# Antibody Fv variants against an Enterobacterales DUF2188 domain-containing protein

The binder, an antibody Fv, covered a surface of the DUF2188 domain-containing protein made up of a helix, a neighbouring β-strand and several loops, one of them rich in acidic residues.

Target sequence: MAKPLKKFTVVLNTDRGYYDFQVKAKDHHDAQIAAKENFGHGECDDEDWNASTAVVIVGWPEIWMGD

Starting design: VH: QVQLVQSGAEVKKPGASVKVSCKASGYIFTWHKINWMRQAPGQGLEWMGWIKPRKGKPTYADKFQGRVTFTLDTSISTAYMELSRLRSDDTAVYYCARGHSRSASTNKSYWGQGTLVTVSS VL: DVVMTQSPLSLPVTLGQPASISCRSSQSVSLSEYIEYLHWYLQKPGQSPQLLIYLVYDRASGVPDRFSGSGSGTDFTLKISRVEAEDVGVYYCMQTVKPPLTFGQGTKLEIK

Folding the sequences together gives this model.
Amino acid sequence: MAKPLKKFTVVLNTDRGYYDFQVKAKDHHDAQIAAKENFGHGECDDEDWNASTAVVIVGWPEIWMGD
Amino acid sequence: QVQLVQSGAEVKKPGASVKVSCKASGYIFTWHKINWMRQAPGQGLEWMGWIKPRKGKPTYADKFQGRVTFTLDTSISTAYMELSRLRSDDTAVYYCARGHSRSASTNKSYWGQGTLVTVSS
Amino acid sequence: DVVMTQSPLSLPVTLGQPASISCRSSQSVSLSEYIEYLHWYLQKPGQSPQLLIYLVYDRASGVPDRFSGSGSGTDFTLKISRVEAEDVGVYYCMQTVKPPLTFGQGTKLEIK
Repeated sequence: MAKPLKKFTVVLNTDRGYYDFQVKAKDHHDAQIAAKENFGHGECDDEDWNASTAVVIVGWPEIWMGD
Repeated sequence: QVQLVQSGAEVKKPGASVKVSCKASGYIFTWHKINWMRQAPGQGLEWMGWIKPRKGKPTYADKFQGRVTFTLDTSISTAYMELSRLRSDDTAVYYCARGHSRSASTNKSYWGQGTLVTVSS
Repeated sequence: DVVMTQSPLSLPVTLGQPASISCRSSQSVSLSEYIEYLHWYLQKPGQSPQLLIYLVYDRASGVPDRFSGSGSGTDFTLKISRVEAEDVGVYYCMQTVKPPLTFGQGTKLEIK
């Protein structure tokens, strides 16, 4: 089987607002890559977008983000 | 609140064209793709393609290439799907839908109410 | 193309009992090893499809916790722990990993 994966919630600050993504990855670095892939593939026009990581949380807690 | 409102039902003869509109509100129109699907009576869902509003760049499913055209009017946040050379097997409900993703307050996909297009002789 | 195959296609269920729907993809629904672009929709009679489960596991806003998704690779499952009358409709799995975007054939859930 694949390597054991951990649950992360990644909050991205993007040019389309804040987004949170629940991902499974081997570590915090890969969790951020997975979240950015999800944003670029799913949320936006994939040609011109920008996202930076605001926070990485271990687990999949329920969160609320302000404006 | 995100909302997609489609134009009303249409009855067409074989060989004609139909143009369905999809007016978006409640979000920034250029931030999300618009998908077009259809569903023949009693059948499953079929993806027709999408358009990216920022550059107006469409992608069409091969089955519809050459017969379907997606256009936009960004000034009124409206997408259009035009299907030409209609056949009786084009009878279906046509849907527009915004692409879906997860966020805490918007973990939801948004579909128009559907537009029935009937093609009969 | 990624072909999505659902089973069963017809699912009569007694109220209050569990239900399970399988979806198999003909190829991977991942771009990387971390994200599986597999979703579940419910189309209630006379309505547009509505998202139930996003990215295999994530319940859409307003979806009761009796709905859950699971799976990995090419095999995915939607479960309803206790079926209620309002759950009647056709369930579709869908992949968004690459165009053409494709749906399963649908599973018609009915109360018997």

Binder residues are marked HC (heavy chain) or LC (light chain) and numbered sequentially along each chain. All structures, and all gains, losses and neutral effects described here, were computational estimates rather than measurements.

In the starting model, CDR-L1 and CDR-L3 lay along the target helix from Asp30 to His41, and CDR-L2 reached target Lys24 and Trp60. CDR-H3 met the strand at target Asp20, CDR-H1 touched target Arg16, and CDR-H2 faced the acidic loop around target Asp45. Each trial was compared with the template, meaning the best design at that point.

## The strand and the Arg16 loop

Trial 1 made the mutation HC A104V in CDR-H3, and predicted affinity stayed about where it was. Valine kept the backbone hydrogen bond to target Asp20 and added packing against target Tyr18, Tyr19 and Met65, while HC Ser105 lost its contact with target Trp64. The added surface brought no clear net benefit, and the starting design remained the template.

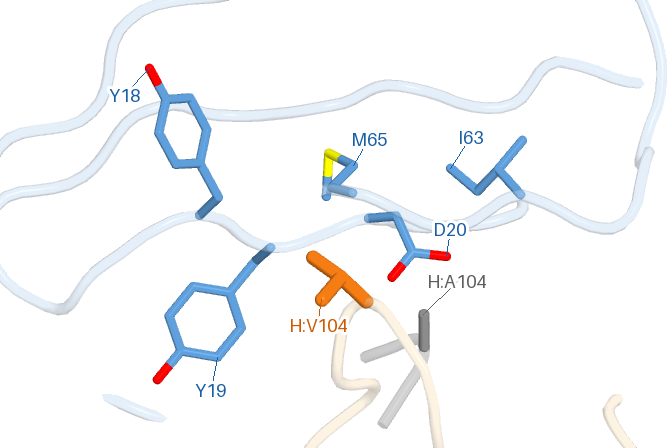
HC A104V near target Tyr18, Tyr19, Asp20 and Met65, with the old side chain in gray, the new one in orange and target residues in blue. Throughout, dashed lines are the polar contacts of just the one model drawn; some don't hold up in repeat predictions, and the text doesn't count them.

For the binder carrying HC W31G in trial 2, association was predicted to be disfavored relative to the template. The CDR-H1 tryptophan had rested against target Arg16 and formed a backbone hydrogen bond with it. The variant could not be placed reliably on the target. Glycine removes the aromatic surface and makes a loop more flexible, and either effect may have contributed.

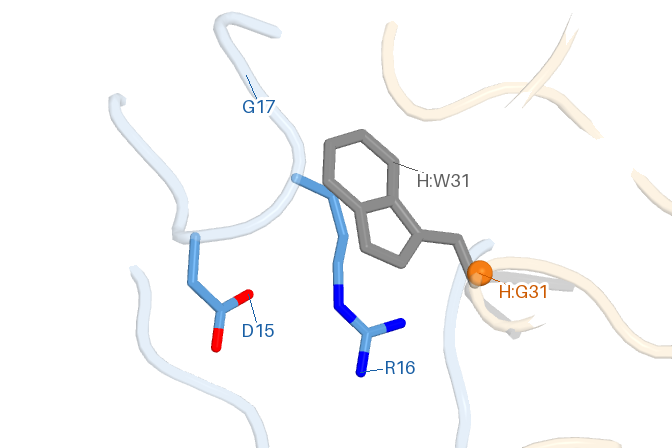
HC W31G laid onto the template pose, beside target Asp15, Arg16 and Gly17.

## The helix and the acidic loop

Introduced together in trial 3, HC K33Y, LC S32H and LC V97Q were a large setback for predicted binding. HC Lys33 had made no persistent contact, whereas LC Ser32 had hydrogen-bonded to target Glu37 and LC Val97 had made a backbone hydrogen bond to target His41. No dependable bound arrangement emerged. Disturbed helix contacts were a plausible cause, but no single mutation could be blamed.

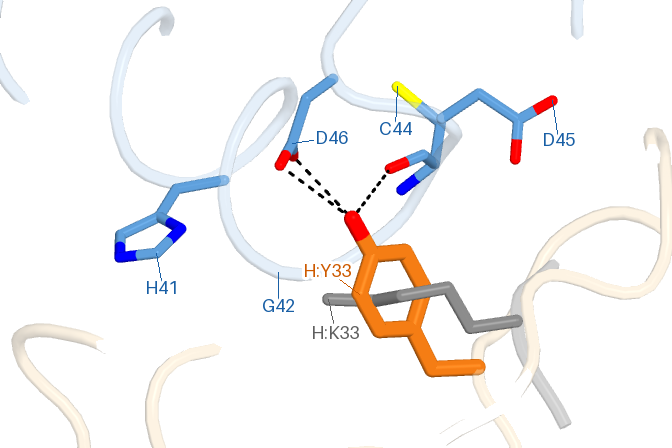
HC K33Y with target His41, Gly42, Cys44, Asp45 and Asp46.

With HC K33N, HC R54E and LC L31F in trial 4, computed affinity fell. HC Arg54 had lain against target Asp45 and hydrogen-bonded to the backbone of target Asp48, although it sat near the like charge of target Arg16. LC Leu31 had covered target Glu37 and His41. The variant's pose was uncertain, so repulsion between the new glutamate and the acidic loop remained just one possible explanation.

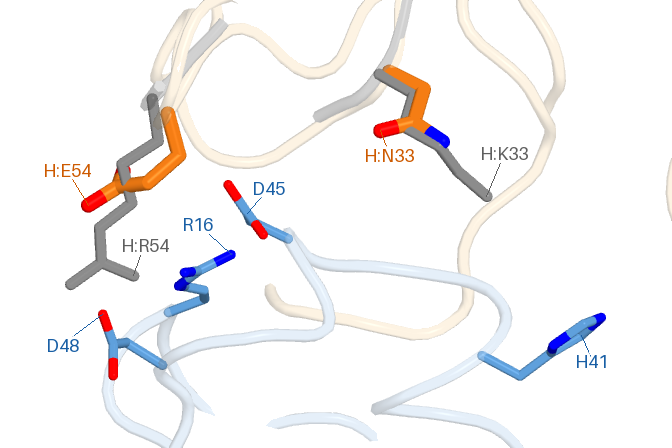
HC R54E and HC K33N laid onto the template pose, with target Arg16, His41, Asp45 and Asp48.

In trial 5, modelled association of the binder carrying LC V97L was less favorable than that of the template. The CDR-L3 valine had engaged target His41 through a backbone hydrogen bond, and the variant had no well-defined pose. Leucine could in principle make the same bond, so the contacts did not explain the loss. Valine's β-branched shape may have helped to position the loop.

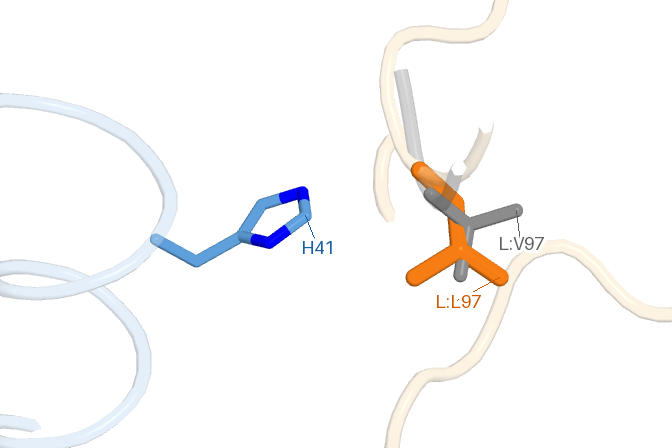
LC V97L beside target His41.

Trial 6 combined HC R54Y, HC S101T and HC S103G, which set predicted binding back sharply. The two CDR-H3 serines had only grazed the target, HC Ser101 at Tyr19 and Glu43 and HC Ser103 at Tyr19 and Asp20. The complex could not be modelled with confidence. Losing the arginine beside the acidic loop, as in trial 4, may have mattered, as may the added flexibility of glycine.

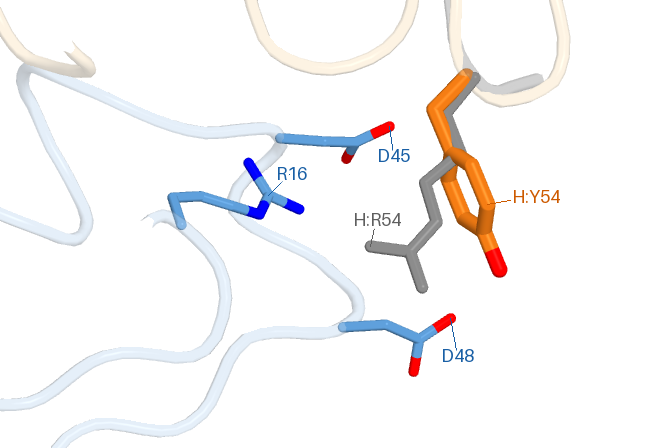
HC R54Y laid onto the template pose, with target Arg16, Asp45 and Asp48.

## The surface facing the light chain

With HC S101F, LC L55K and LC Y57F in trial 7, predicted affinity was essentially unchanged. HC Phe101 packed against target Phe21 and Glu43, and LC Lys55 turned a marginal contact with target Asn38 into packing and a hydrogen bond. However, LC Phe57 did not maintain the tyrosine's contacts with target Lys24 and Trp60, and HC Ser105 left target Trp64. Gains and losses may have cancelled, and the mutations were not kept.

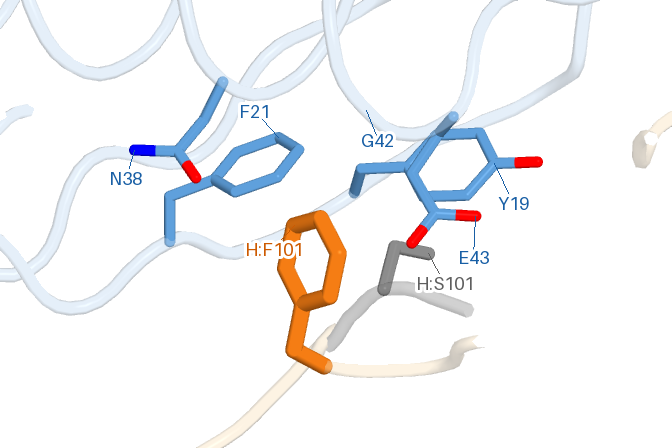
HC S101F among target Tyr19, Phe21, Asn38, Gly42 and Glu43.

For the binder carrying LC Y34R in trial 8, computed association was on par with the template. The tyrosine had packed against target Leu5, Ala25, Asp30 and Ala34 and hydrogen-bonded to that aspartate. Arginine lay along target Asp30, Ile33 and Ala34 and formed a salt bridge with the aspartate, which was no longer close to the like-charged LC Glu33. Better charge pairing appeared to compensate for the lost aromatic packing, and the template kept its tyrosine.

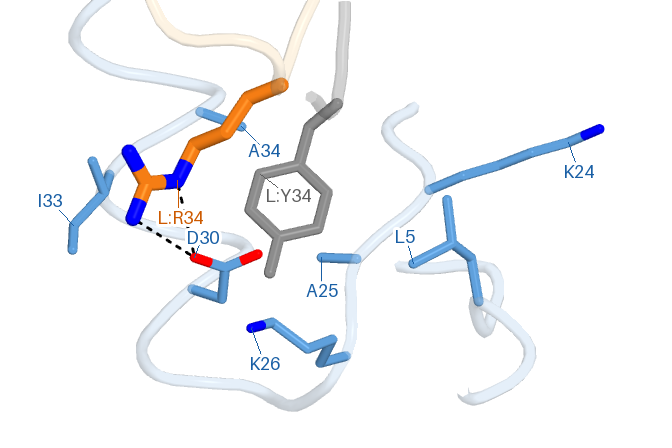
LC Y34R with target Leu5, Ala25, Asp30, Ile33 and Ala34.

Introduced in trial 9, HC T106Y, LC Y37W and LC Y57E were an improvement for predicted binding. LC Trp37 preserved the tyrosine's hydrogen bond to target Glu37 and extended its packing from target His41 to Glu37, Asn38 and Gly42, consistent with an indole offering both a donor and a broader face. LC Glu57 exchanged packing against target Lys24 and Trp60 for a salt bridge with that lysine. HC position 106 made no stable contact before or after, and HC Ser105 lost target Trp64. Individual contributions were not separated, and all three mutations entered the template.

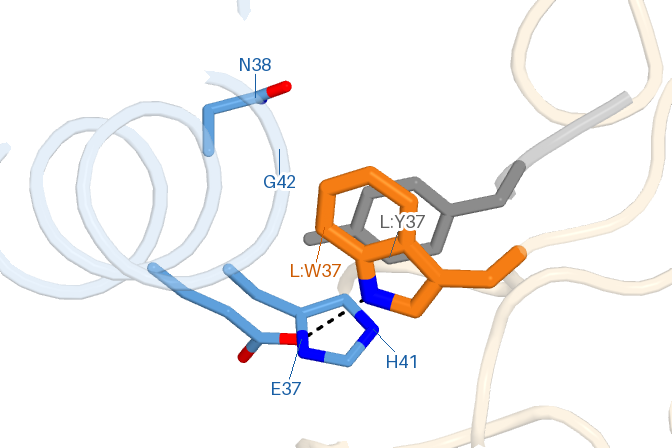
LC Y37W against target Glu37, Asn38, His41 and Gly42.

## The surface facing the heavy chain

With HC K52Y, HC K55E and HC K57L in trial 10, modelled affinity dropped. HC Tyr52 still contacted target Asp45, but the salt bridge from HC Lys55 to target Asp48 disappeared, as did the faint contact of HC Lys57 with target Glu47. HC Arg102 also shifted its hydrogen bond with target Gln22 to that residue's backbone. Stripping positive charge from CDR-H2 probably made it a poorer match for the acidic loop.

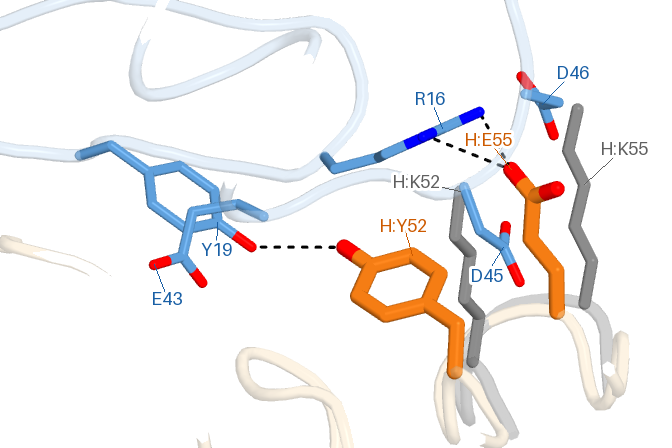
HC K52Y and HC K55E, with the template laid onto the new pose, near target Arg16, Tyr19, Glu43, Asp45 and Asp46.

In trial 11, the binder carrying HC A104S was predicted to associate about as well as the template. Serine retained the backbone hydrogen bond to target Asp20, added another hydrogen bond to it and touched target Gln22. A hydroxyl must give up water to form such a bond, which may have offset the gain. Alanine was retained, with neither valine nor serine having made a clear difference.

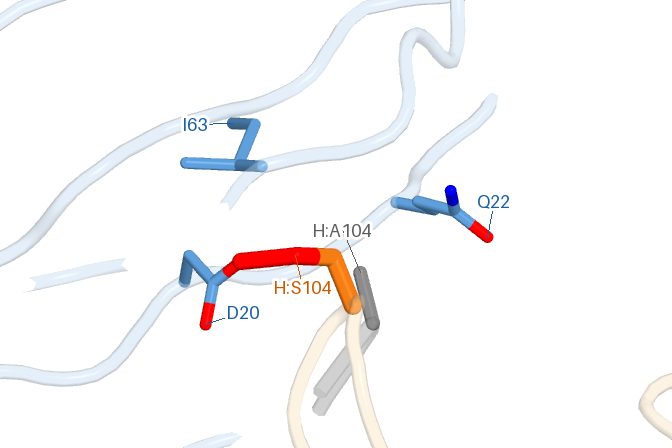
HC A104S with target Asp20, Gln22 and Ile63.

## The helix around Glu37 and Asn38

Introduced alone in trial 12, LC W37N was a major setback for computed binding. The tryptophan had spanned target Glu37, Asn38, His41 and Gly42, and without it the binder had no reliable placement. Asparagine can donate a hydrogen bond, but it was probably too small to cover the helix as tyrosine or tryptophan had.

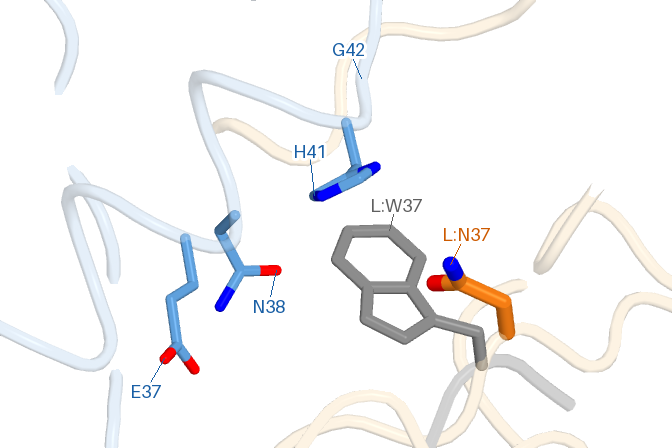
LC W37N with target Glu37, Asn38, His41 and Gly42.

With LC I35D in trial 13, predicted affinity fell steeply. Isoleucine had nestled against target Ala34, Glu37 and Asn38. Aspartate hydrogen-bonded to target Asn38 but put a negative charge beside target Glu37. Hydrogen bonds from LC Trp37, HC Arg102 and HC Ala104 to target Glu37, Gln22 and Asp20, respectively, were also lost. New CDR-H3 contacts with target Tyr19, Phe21 and Asn38 did not compensate, suggesting that this site needed nonpolar packing and tolerated an acid poorly.

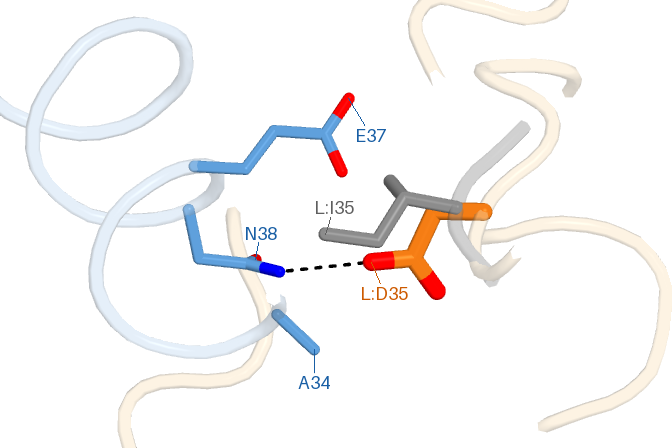
LC I35D with target Ala34, Glu37 and Asn38.

## The region around Gln22 and Trp60

For the binder carrying HC R102Y in trial 14, modelled association was favored over the template. The arginine, paired with target Asp20 in the starting design, had by this stage packed against and hydrogen-bonded to target Gln22. Tyrosine only brushed target Phe21 and Asn38, so its own contacts did not explain the gain. Nearby, however, HC Ser103 gained packing with target Phe21, HC Ser105 a backbone hydrogen bond to target Asp20, and HC Tyr106 packing with target Tyr19. The mutation apparently let CDR-H3 settle along the strand, and it was carried forward.

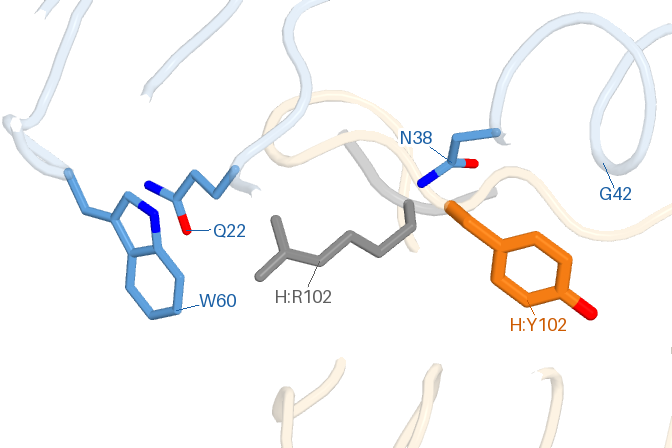
HC R102Y with target Gln22, Asn38, Gly42 and Trp60.

Introduced into this template in trial 15, LC D58L improved predicted binding and was also kept. The CDR-L2 aspartate had scarcely reached target Trp60, whereas leucine packed against both that ring and target Gln22. HC Ser101 also gained contact with target Tyr19. A nonpolar side chain probably suited the indole surface better than a carboxylate, which is costly to remove from water.

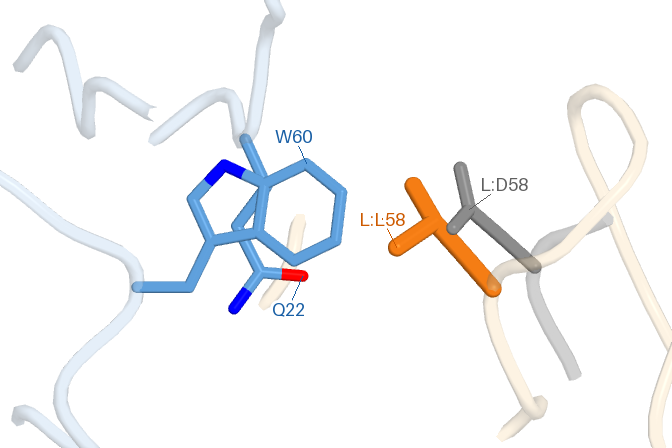
LC D58L beside target Gln22 and Trp60.

## The helix end and the adjoining strand

With LC L31K in trial 16, computed affinity held roughly level, and the template was unchanged. Leucine had contacted target Glu37 and His41, while lysine kept only the histidine contact and formed no salt bridge with the glutamate. Its aliphatic stem may have stood in adequately for leucine.

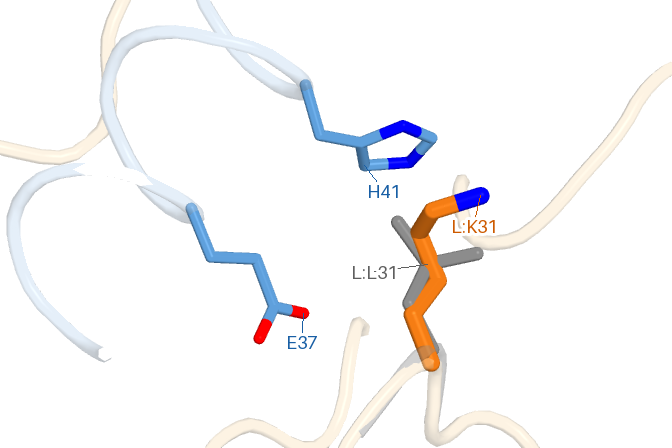
LC L31K beside target Glu37 and His41.

For the binder carrying HC S101N, HC S103L and LC L31N in trial 17, predicted association was strongly disfavored relative to the template. HC Asn101 kept the packing and backbone hydrogen bond at target Glu43 but lost target Tyr19. HC Leu103 gave up the serine's contact with target Phe21 and merely skimmed target Asp20, while LC Asn31 replaced helix packing with a hydrogen bond to target His41. HC Tyr102 lost a backbone hydrogen bond to target Asn38, and HC Tyr106 left target Tyr19. The larger CDR-H3 side chains may have unseated the loop, although none of these mutations was tested alone.

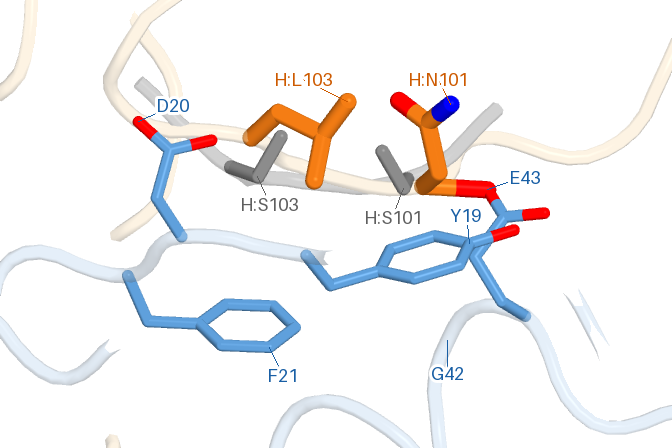
HC S101N and HC S103L with target Tyr19, Asp20, Phe21, Gly42 and Glu43.

## The interface as a whole

The best design was the variant from trial 15, which carried HC R102Y, HC T106Y, LC Y37W, LC Y57E and LC D58L. Its predicted binding was far better than that of the starting design, and its interface was modelled with confidence.

Final design: VH: QVQLVQSGAEVKKPGASVKVSCKASGYIFTWHKINWMRQAPGQGLEWMGWIKPRKGKPTYADKFQGRVTFTLDTSISTAYMELSRLRSDDTAVYYCARGHSYSASYNKSYWGQGTLVTVSS VL: DVVMTQSPLSLPVTLGQPASISCRSSQSVSLSEYIEWLHWYLQKPGQSPQLLIYLVELRASGVPDRFSGSGSGTDFTLKISRVEAEDVGVYYCMQTVKPPLTFGQGTKLEIK

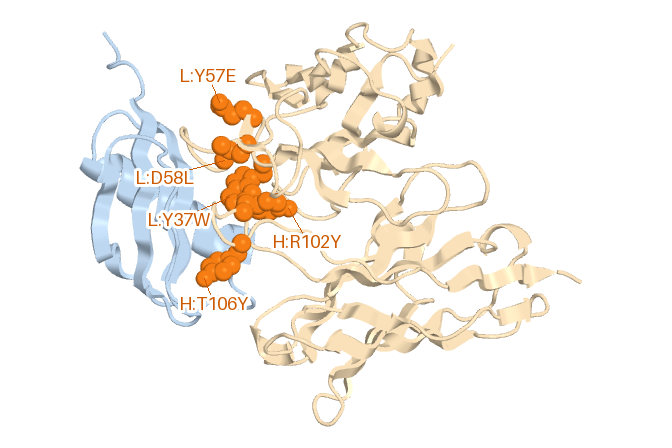
The final complex, with the target in pale blue, the binder in pale orange and side chains that differ from the start as orange spheres.

Along the target helix, the predictions favored a large aromatic hydrogen-bond donor at LC 37, nonpolar isoleucine at LC 35 and valine at LC 97. LC 31 accepted leucine or lysine, and LC 34 tyrosine or arginine. Leucine at LC 58 suited target Gln22 and Trp60. Glutamate at LC 57 paired with target Lys24, although it was tested only in combination.

Along the strand, the favored CDR-H3 had tyrosines at HC 102 and 106, serines at HC 101 and 103, and backbone hydrogen bonds from HC 104 and 105 to target Asp20. Alanine, valine and serine were all tolerated at HC 104. The target loops were best matched by tryptophan at HC 31 against Arg16 and by a positively charged CDR-H2 facing the acidic stretch.

The predictions argued against an acid at LC 35, small replacements for the tryptophans at HC 31 and LC 37, leucine at LC 97 and wholesale loss of positive charge from CDR-H2. Overall, they favored a binder that covered the helix with aromatic and nonpolar side chains while keeping CDR-H3 close against the strand.